Mutating a minibinder against a Penicillium Srp40 C-terminal domain-containing protein

The target is an Srp40 C-terminal domain-containing protein from Penicillium, possibly a single domain of it: MPKKGTNNEAMKAQTAARKAQQAAAGQPHWYTNNTVLTREENKISQATVQNQLREAPGPNQTTKTGYPHKYYNEDLGPDGRPLFRVRTNSSTTSYREYPVMSTGNTYNFDKKPKARPGPFRAITNQNKTFKGVISHDGKDGNANAGFFHRATEHRT

The starting design is a 94-residue minibinder: LSEENYDPLDYMTPEDMAEYREITHQPKLLRAIHPPAFNPFYDPETDPIGPPEEAERKYGAKYRALSAEEALAVFAELERERDELFQRVWRRVQ

The predicted pose of the binder on its target:
């Protein structure tokens, strides 16, 4: 049972829980794609995305894999629009992409040879603010190939 | 309408959208054809990027003939064209 009272730690815990509950109502619970991978590999939970992003390096940090790095927002959705909001000043393009792993451990950003990133990417701004999940379309049996699309969002 | 809440795509005519689509397909193709020029961490085993079939048909031969330096220059010009389109749309809706 959550504690009630004037304890700052208890109030902080309640506030974090309420914010998480409100975010879940406005955020997807999980994401899917239709790549050539198995059903288990073709979905990833919001919790997994957030946990792996927490472990990711800063959006401008140099790493052995080059991730995270600039996402150009040049993939088009079915409506012909880019997947994320367009910025009017392209010199301040703020998006970054980071691999999020649907199975196994968090992406090993500091490894040579470069770890295979799979199809899913978390997209953030330059301050690591989460913006959404995209996936490669897959091509010729390679799940990490082809253009990106927004992962299908499930909010139940 | 403030610039903070403005998305030029919301105010594009069908003609603007057609121009935007033509401008936008080409930078992705350039980066797919000349990957090391745009990504120093490019690894063909982990970063395979295939161009879309339509863009490859339209622009593939042209862009494969470019040097890396020429591809970067064309990419920069396409970015300027996109920014000019965005500015034309912004000026129209003010």
């Amino acid at each position: 049972m959550p504690k009630k009272g004037t304890n700052n730690e208890a109030m902080k815990a309640q506030t974090a829980a309420r914010k998480a509950q409100q975010a879940a109502a406005g955020q997807p619970h999980w994401y899917t794609n239709n790549t050539v991978l198995t059903r288990e590999e073709n979905k990833i939970s919001q919790a997994t995305v957030q946990n792996q992003l927490r472990e990711a390096p800063g959006p401008n940090q140099t790493t052995k894999t080059g991730y995270p790095h600039k996402y150009y927002n040049e993939d088009l959705g079915p409506d012909g629009r880019p997947l994320f909001r367009v910025r009017t000043n392209s010199s301040t393009t703020s998006y970054r992409e980071y691999p999020v792993m649907s199975t196994g451990n968090t992406y090993n950003f500091d490894k040579k040879p470069k770890a295979r990133p799979g199809p899913f990417r978390a997209i953030t701004n330059q301050n690591k603010t989460f913006k959404g999940v995209i996936s490669h379309d897959g091509k010729d049996g390679n799940a990490n190939a082809g253009f990106f699309h927004r992962a299908t969002e499930h909010r139940t | 309408l403030s610039e903070e809440n403005y998305d030029p795509l919301d105010y594009m005519t069908p003609e603007d959208m057609a121009e935007y689509r033509e401008i936008t397909h080409q930078p992705k193709l350039l980066r797919a054809i000349h990957p090391p020029a745009f990504n120093p961490f490019y690894d063909p085993e982990t970063d395979p990027i295939g161009p879309p079939e339509e863009a490859e048909r339209k622009y593939g031969a042209k862009y494969r003939a470019l040097s890396a330096e020429e591809a970067l220059a064309v990419f920069a010009e396409l970015e300027r064209e996109r920014d000019e389109l965005f500015q034309r749309v912004w000026r129209r809706v003010q």

All structures and binding outcomes here come from computation, and none has been measured.

The binder lies mostly against target loops. Its N-terminal loop runs along target residues 81 to 88, with binder D7 and D10 forming salt bridges to target R81. On helix 1, binder K28 and R31 pair with target D75 and E74. A later loop, including binder F41 and D47, reaches target K114 and its surroundings, while F75 and F86 of helix 3 rest on target Y72 and V86. Each mutant is made from the best design so far, the incumbent, and compared with it.

D83T leaves predicted binding about the same. The aspartate, on helix 3, only grazes target S90, and the threonine finds no steady partner, so little is at stake in this pose. The starting design remains the incumbent.

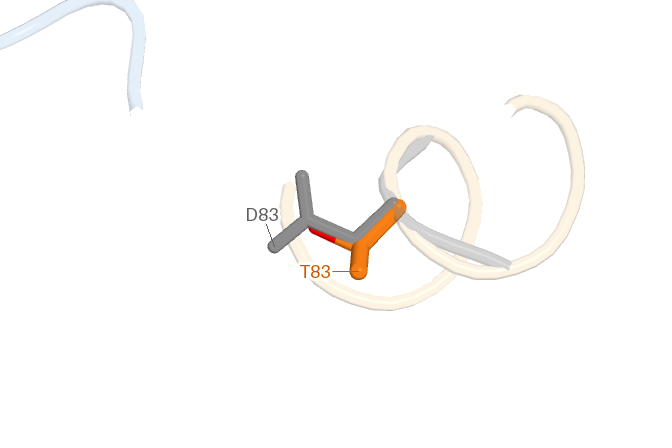
D83T, with the old binder laid onto the new pose and no target residue near enough to draw; in close-ups the old side chain is gray, the new one orange and target residues blue. These views use one predicted model apiece and draw its polar contacts as dashes; the text follows the consensus of the predictions, so the two can differ.

M17E is level with the incumbent by the score and is not kept. This helix 1 methionine brushes target G80, and the glutamate makes no lasting contact. Its negative charge gains no salt bridge, although target R81 is nearby.

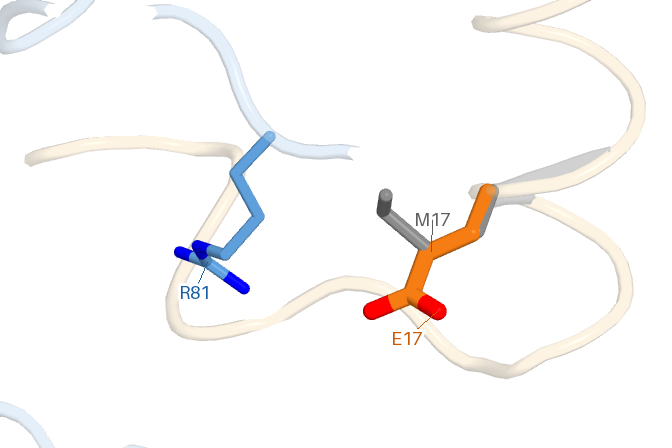
M17E near target R81, with the old binder laid onto the new pose.

D7S is predicted to bind more tightly. In the N-terminal loop, the aspartate's salt bridge to target R81 gives way to a serine that packs on target R85 and hydrogen-bonds to the backbone of target V86. Binder D10 gains a salt bridge to target R85, and binder N5 a hydrogen bond to target K19. A small, neutral residue may let the loop settle better against this stretch of target. D7S becomes the incumbent.

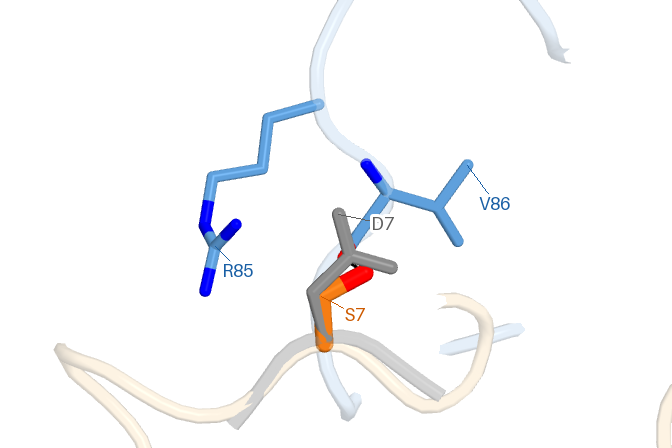
D7S beside target R85 and V86, with the old binder laid onto the new pose.

L1Y makes no appreciable difference to the score. The terminal leucine barely reaches target N8, M11 and K12, and the tyrosine holds on to nothing. A chain end is often too mobile to benefit from a larger side chain. The mutation is dropped.

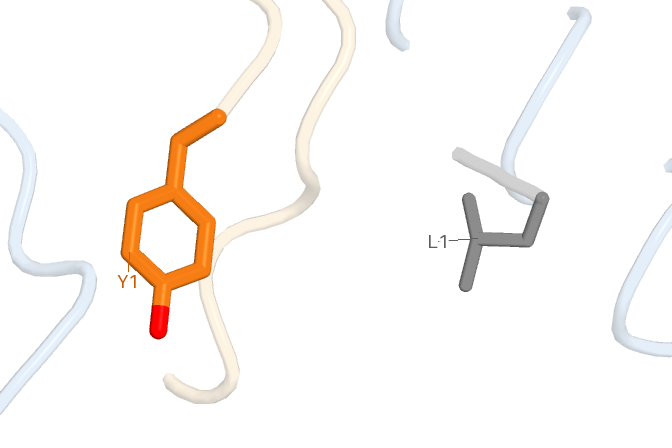
L1Y, with the old binder laid onto the new pose and no target residue within drawing range.

R31V+D83N is predicted to destabilize the complex greatly. Binder R31 on helix 1 packs on target Y72 and forms a salt bridge with target E74, and the short, uncharged valine does neither. Binder D83, which packs on target S91 in the incumbent, loses that contact as asparagine, and binder T24 comes off target E74. The arginine is the likelier cause, since D83T was tolerated earlier, but the pair does not separate the two. Both are discarded.

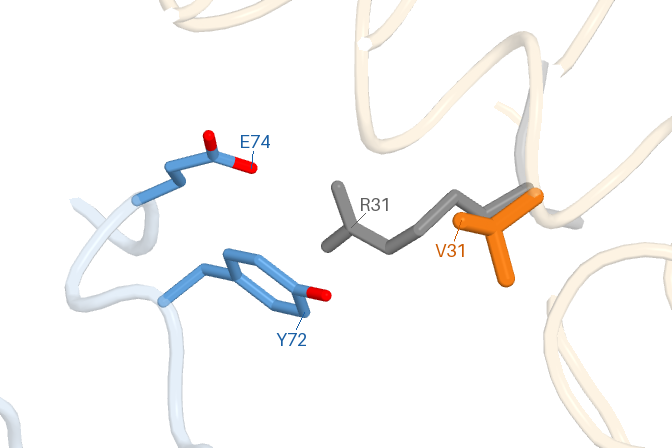
R31V with target Y72 and E74.

With F86M, predicted binding is essentially unchanged. The helix 3 phenylalanine packs on target V86, and methionine keeps that contact while also reaching target T88. A flexible hydrophobic chain seems an adequate substitute for the ring, but the incumbent stands.

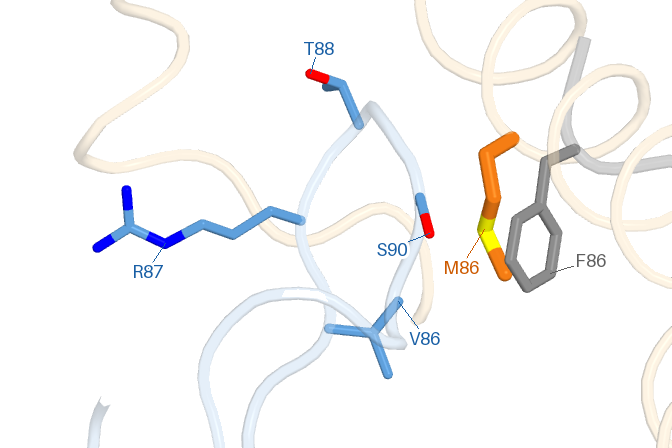
F86M among target V86, R87, T88 and S90.

N5R+P48S is far inferior by the score. In the incumbent, binder N5 packs on target T15, hydrogen-bonds to target K19 and binds target R85 through its backbone, while binder P48 packs on target H136. The mutant cannot be placed with confidence, so its contacts offer no explanation. An arginine may be repelled by this basic patch, and losing proline may loosen the later loop. Neither mutation is kept.

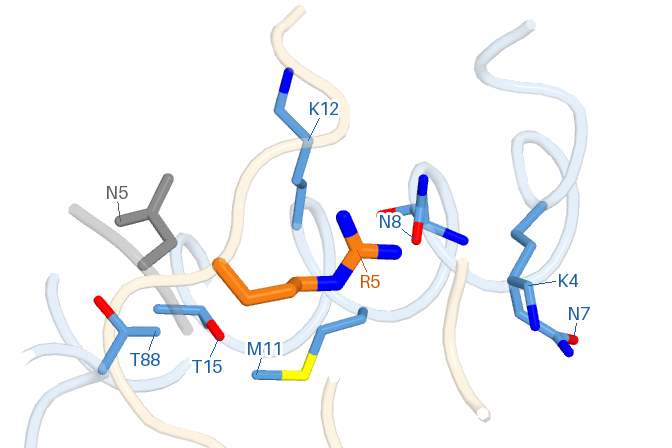
N5R laid onto the earlier design's pose, near target K4, N7, N8, M11, K12, T15 and T88.

F41G is predicted to stabilize the complex. The phenylalanine's packing on target K64, T65 and G66 disappears, but the backbone hydrogen bond from this loop position to target K114 survives. Binder P40 now packs on target H69, binder K28 on target E74 and binder A32 on target F147, although some N-terminal contacts lapse, including binder D10 with target R85. Removing the ring, or adding glycine's flexibility, may let the neighboring loop and helix seat more closely. The incumbent is now D7S+F41G.

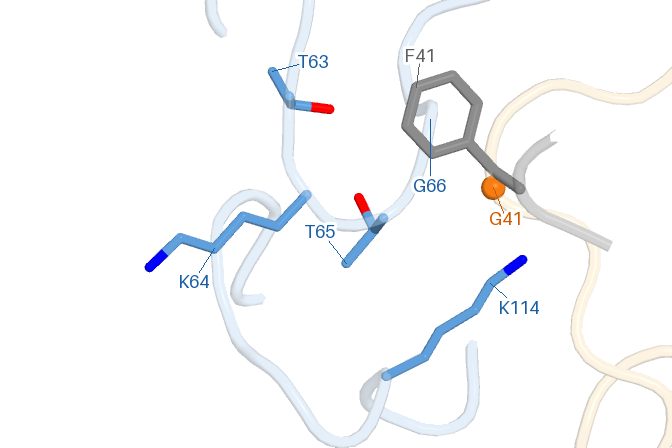
F41G with target T63, K64, T65, G66 and K114.

T24I+F86L is predicted to bind more weakly. On helix 1, isoleucine keeps the threonine's packing on target E74 and adds target L76. On helix 3, leucine stays on target V86 but exchanges the phenylalanine's contacts with target S90 and S91 for target T88. Binder R82 and D83 also lose contacts with target S91, so a less well seated helix 3 may be the cost. However, F86M also reached target T88 without penalty, and T24I may share the blame. The pair is set aside.

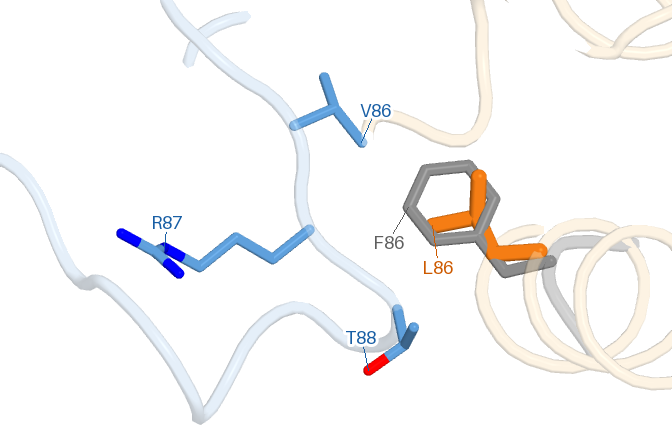
F86L by target V86, R87 and T88, with the old binder laid onto the new pose.

A18R+P27A is superior by the score. Both sit in helix 1, where position 18 has no steady target contact as either residue, and A27 only skims the target E74 on which proline packed. Elsewhere, binder D10 regains its salt bridge to target R85, and binder E45 forms a backbone hydrogen bond to target R116. Contacts at the mutated sites do not explain the gain. Replacing proline could make the helix more regular, but neither mutation is tested alone. Both join D7S and F41G in the incumbent.

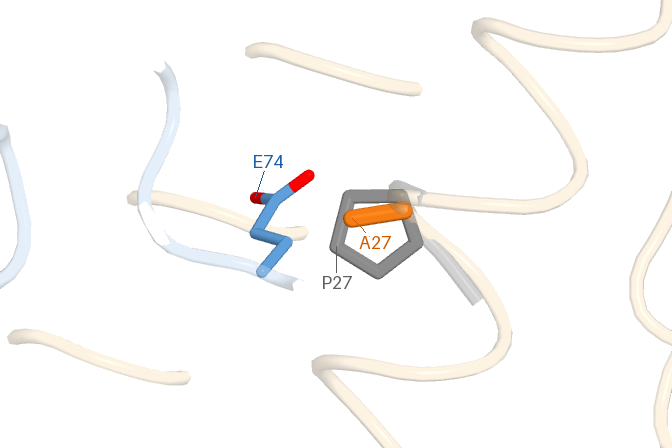
P27A next to target E74, with the old binder laid onto the new pose.

D10H scores about as well as the incumbent. The loop aspartate bridges target R81 and R85, whereas histidine hardly reaches R81. Binder E3 picks up a salt bridge to target R85, which may compensate, as this loop has other acidic residues to offer. D10 is retained.

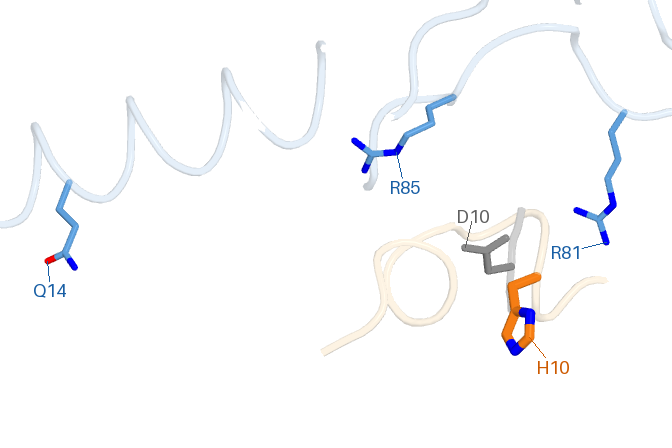
D10H with target Q14, R81 and R85.

D10E+F38L is predicted to bind much more weakly. The longer glutamate leaves target R81 and R85 for target R18. Binder F38, in the loop after helix 1, packs on target Y72 and binds it through a backbone hydrogen bond, but leucine keeps only a faint contact. The pose shifts, and binder N5, S7 and A32 lose contacts with target R85, V86 and F147, respectively. Since D10H gave up the same salt bridges harmlessly, suspicion falls on F38L, though the glutamate could also draw the loop out of place. The incumbent is unchanged.

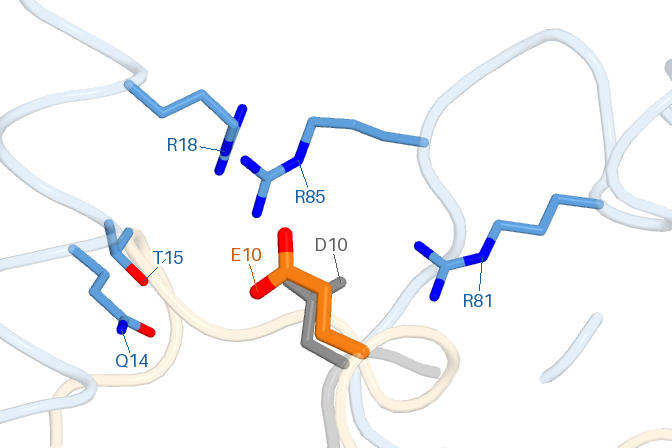
D10E with target Q14, T15, R18, R81 and R85.

S7A neither stabilizes nor destabilizes the modelled complex noticeably. Alanine lacks the hydroxyl that bonds to the backbone of target V86, and it only brushes that residue. The earlier gain from D7S may therefore owe more to removing aspartate than to this hydrogen bond. Serine stays.

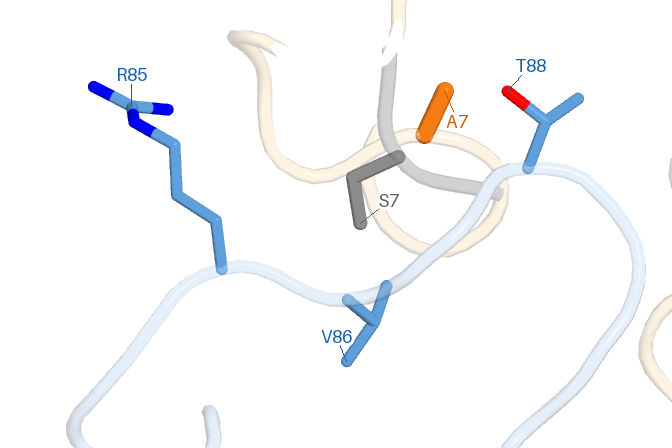
S7A near target R85, V86 and T88.

F75Q is on a par with the incumbent by the score. The helix 3 phenylalanine packs on target Y72 and E74, and glutamine still packs on the tyrosine while hydrogen-bonding to the glutamate. A polar side chain apparently suits this partly charged surface as well as a ring does, though binder E79 now sits close to the like charge of target E74. The mutation is not adopted.

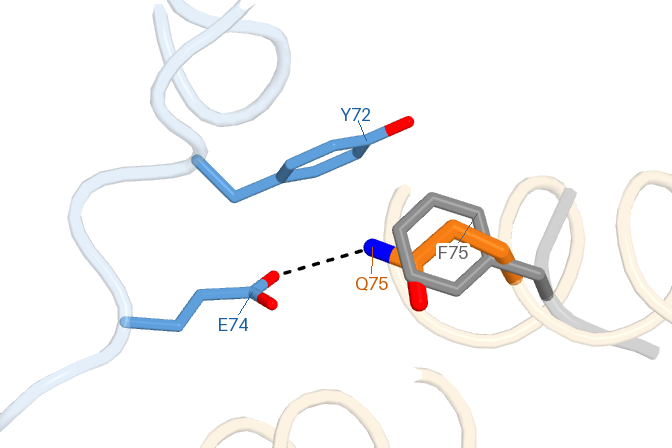
F75Q with target Y72 and E74.

L1V+Y20W leaves predicted affinity much as it was. Neither residue at position 1 holds a steady contact. On helix 1, tryptophan keeps the tyrosine's packing on target P82 and extends to target L76, while binder T46 and W90 lose contacts with target R116 and T88. The larger ring fits, but the pair brings no net gain and is not kept.

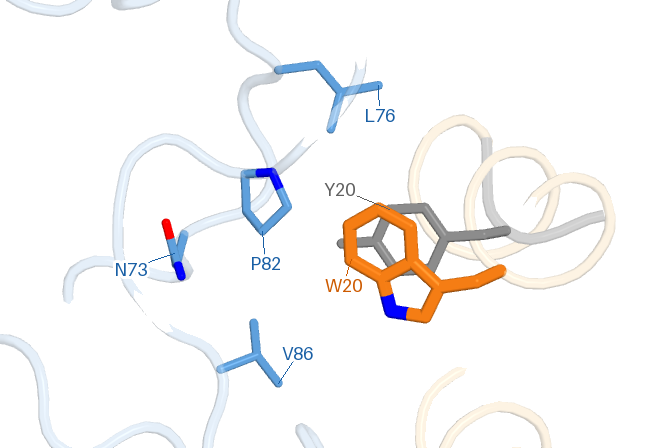
Y20W among target N73, L76, P82 and V86, with the old binder laid onto the new pose.

The best design is D7S+A18R+P27A+F41G, which is far superior to the start by the score and has a confidently predicted interface: LSEENYSPLDYMTPEDMREYREITHQAKLLRAIHPPAFNPGYDPETDPIGPPEEAERKYGAKYRALSAEEALAVFAELERERDELFQRVWRRVQ

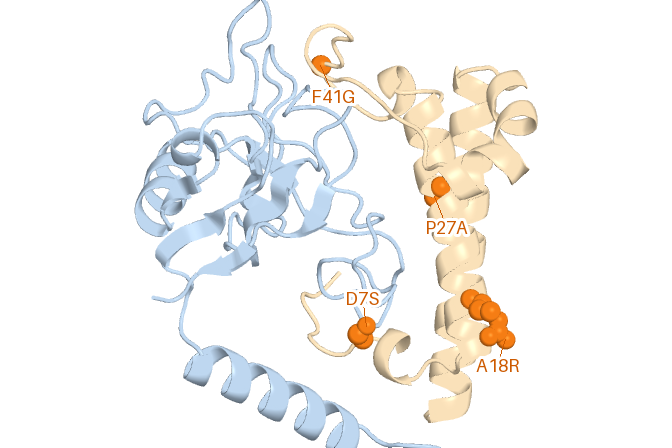
The whole final complex, with the target pale blue, the binder pale orange and side chains that differ from the start as orange spheres.

The predictions favor a binder that spans several target loops. Around target Y72, E74 and D75, they favor long basic side chains at binder 28 and 31 and an aromatic ring at 38, though the evidence for R31 and F38 comes from double mutants and K28 is untested. Binder 75 can be phenylalanine or glutamine. Along target R81 to V86, they favor a small, neutral residue at binder 7, with P8, L9 and a ring at 20 supplying packing. Aspartate at 10 pairs with the target's arginines but is replaceable, and phenylalanine or methionine at 86 covers target V86. Toward target K114 and R116, the model prefers glycine to phenylalanine at binder 41, with backbone hydrogen bonds and the D47 salt bridge holding the loop. In helix 1, it favors R18 and A27 together.

The combinations to avoid are those that strip contacts from target Y72 and E74, place arginine at binder 5 while removing P48, or join T24I with F86L. The changes tried at the lightly engaged binder positions 1 and 17 bring no predicted benefit.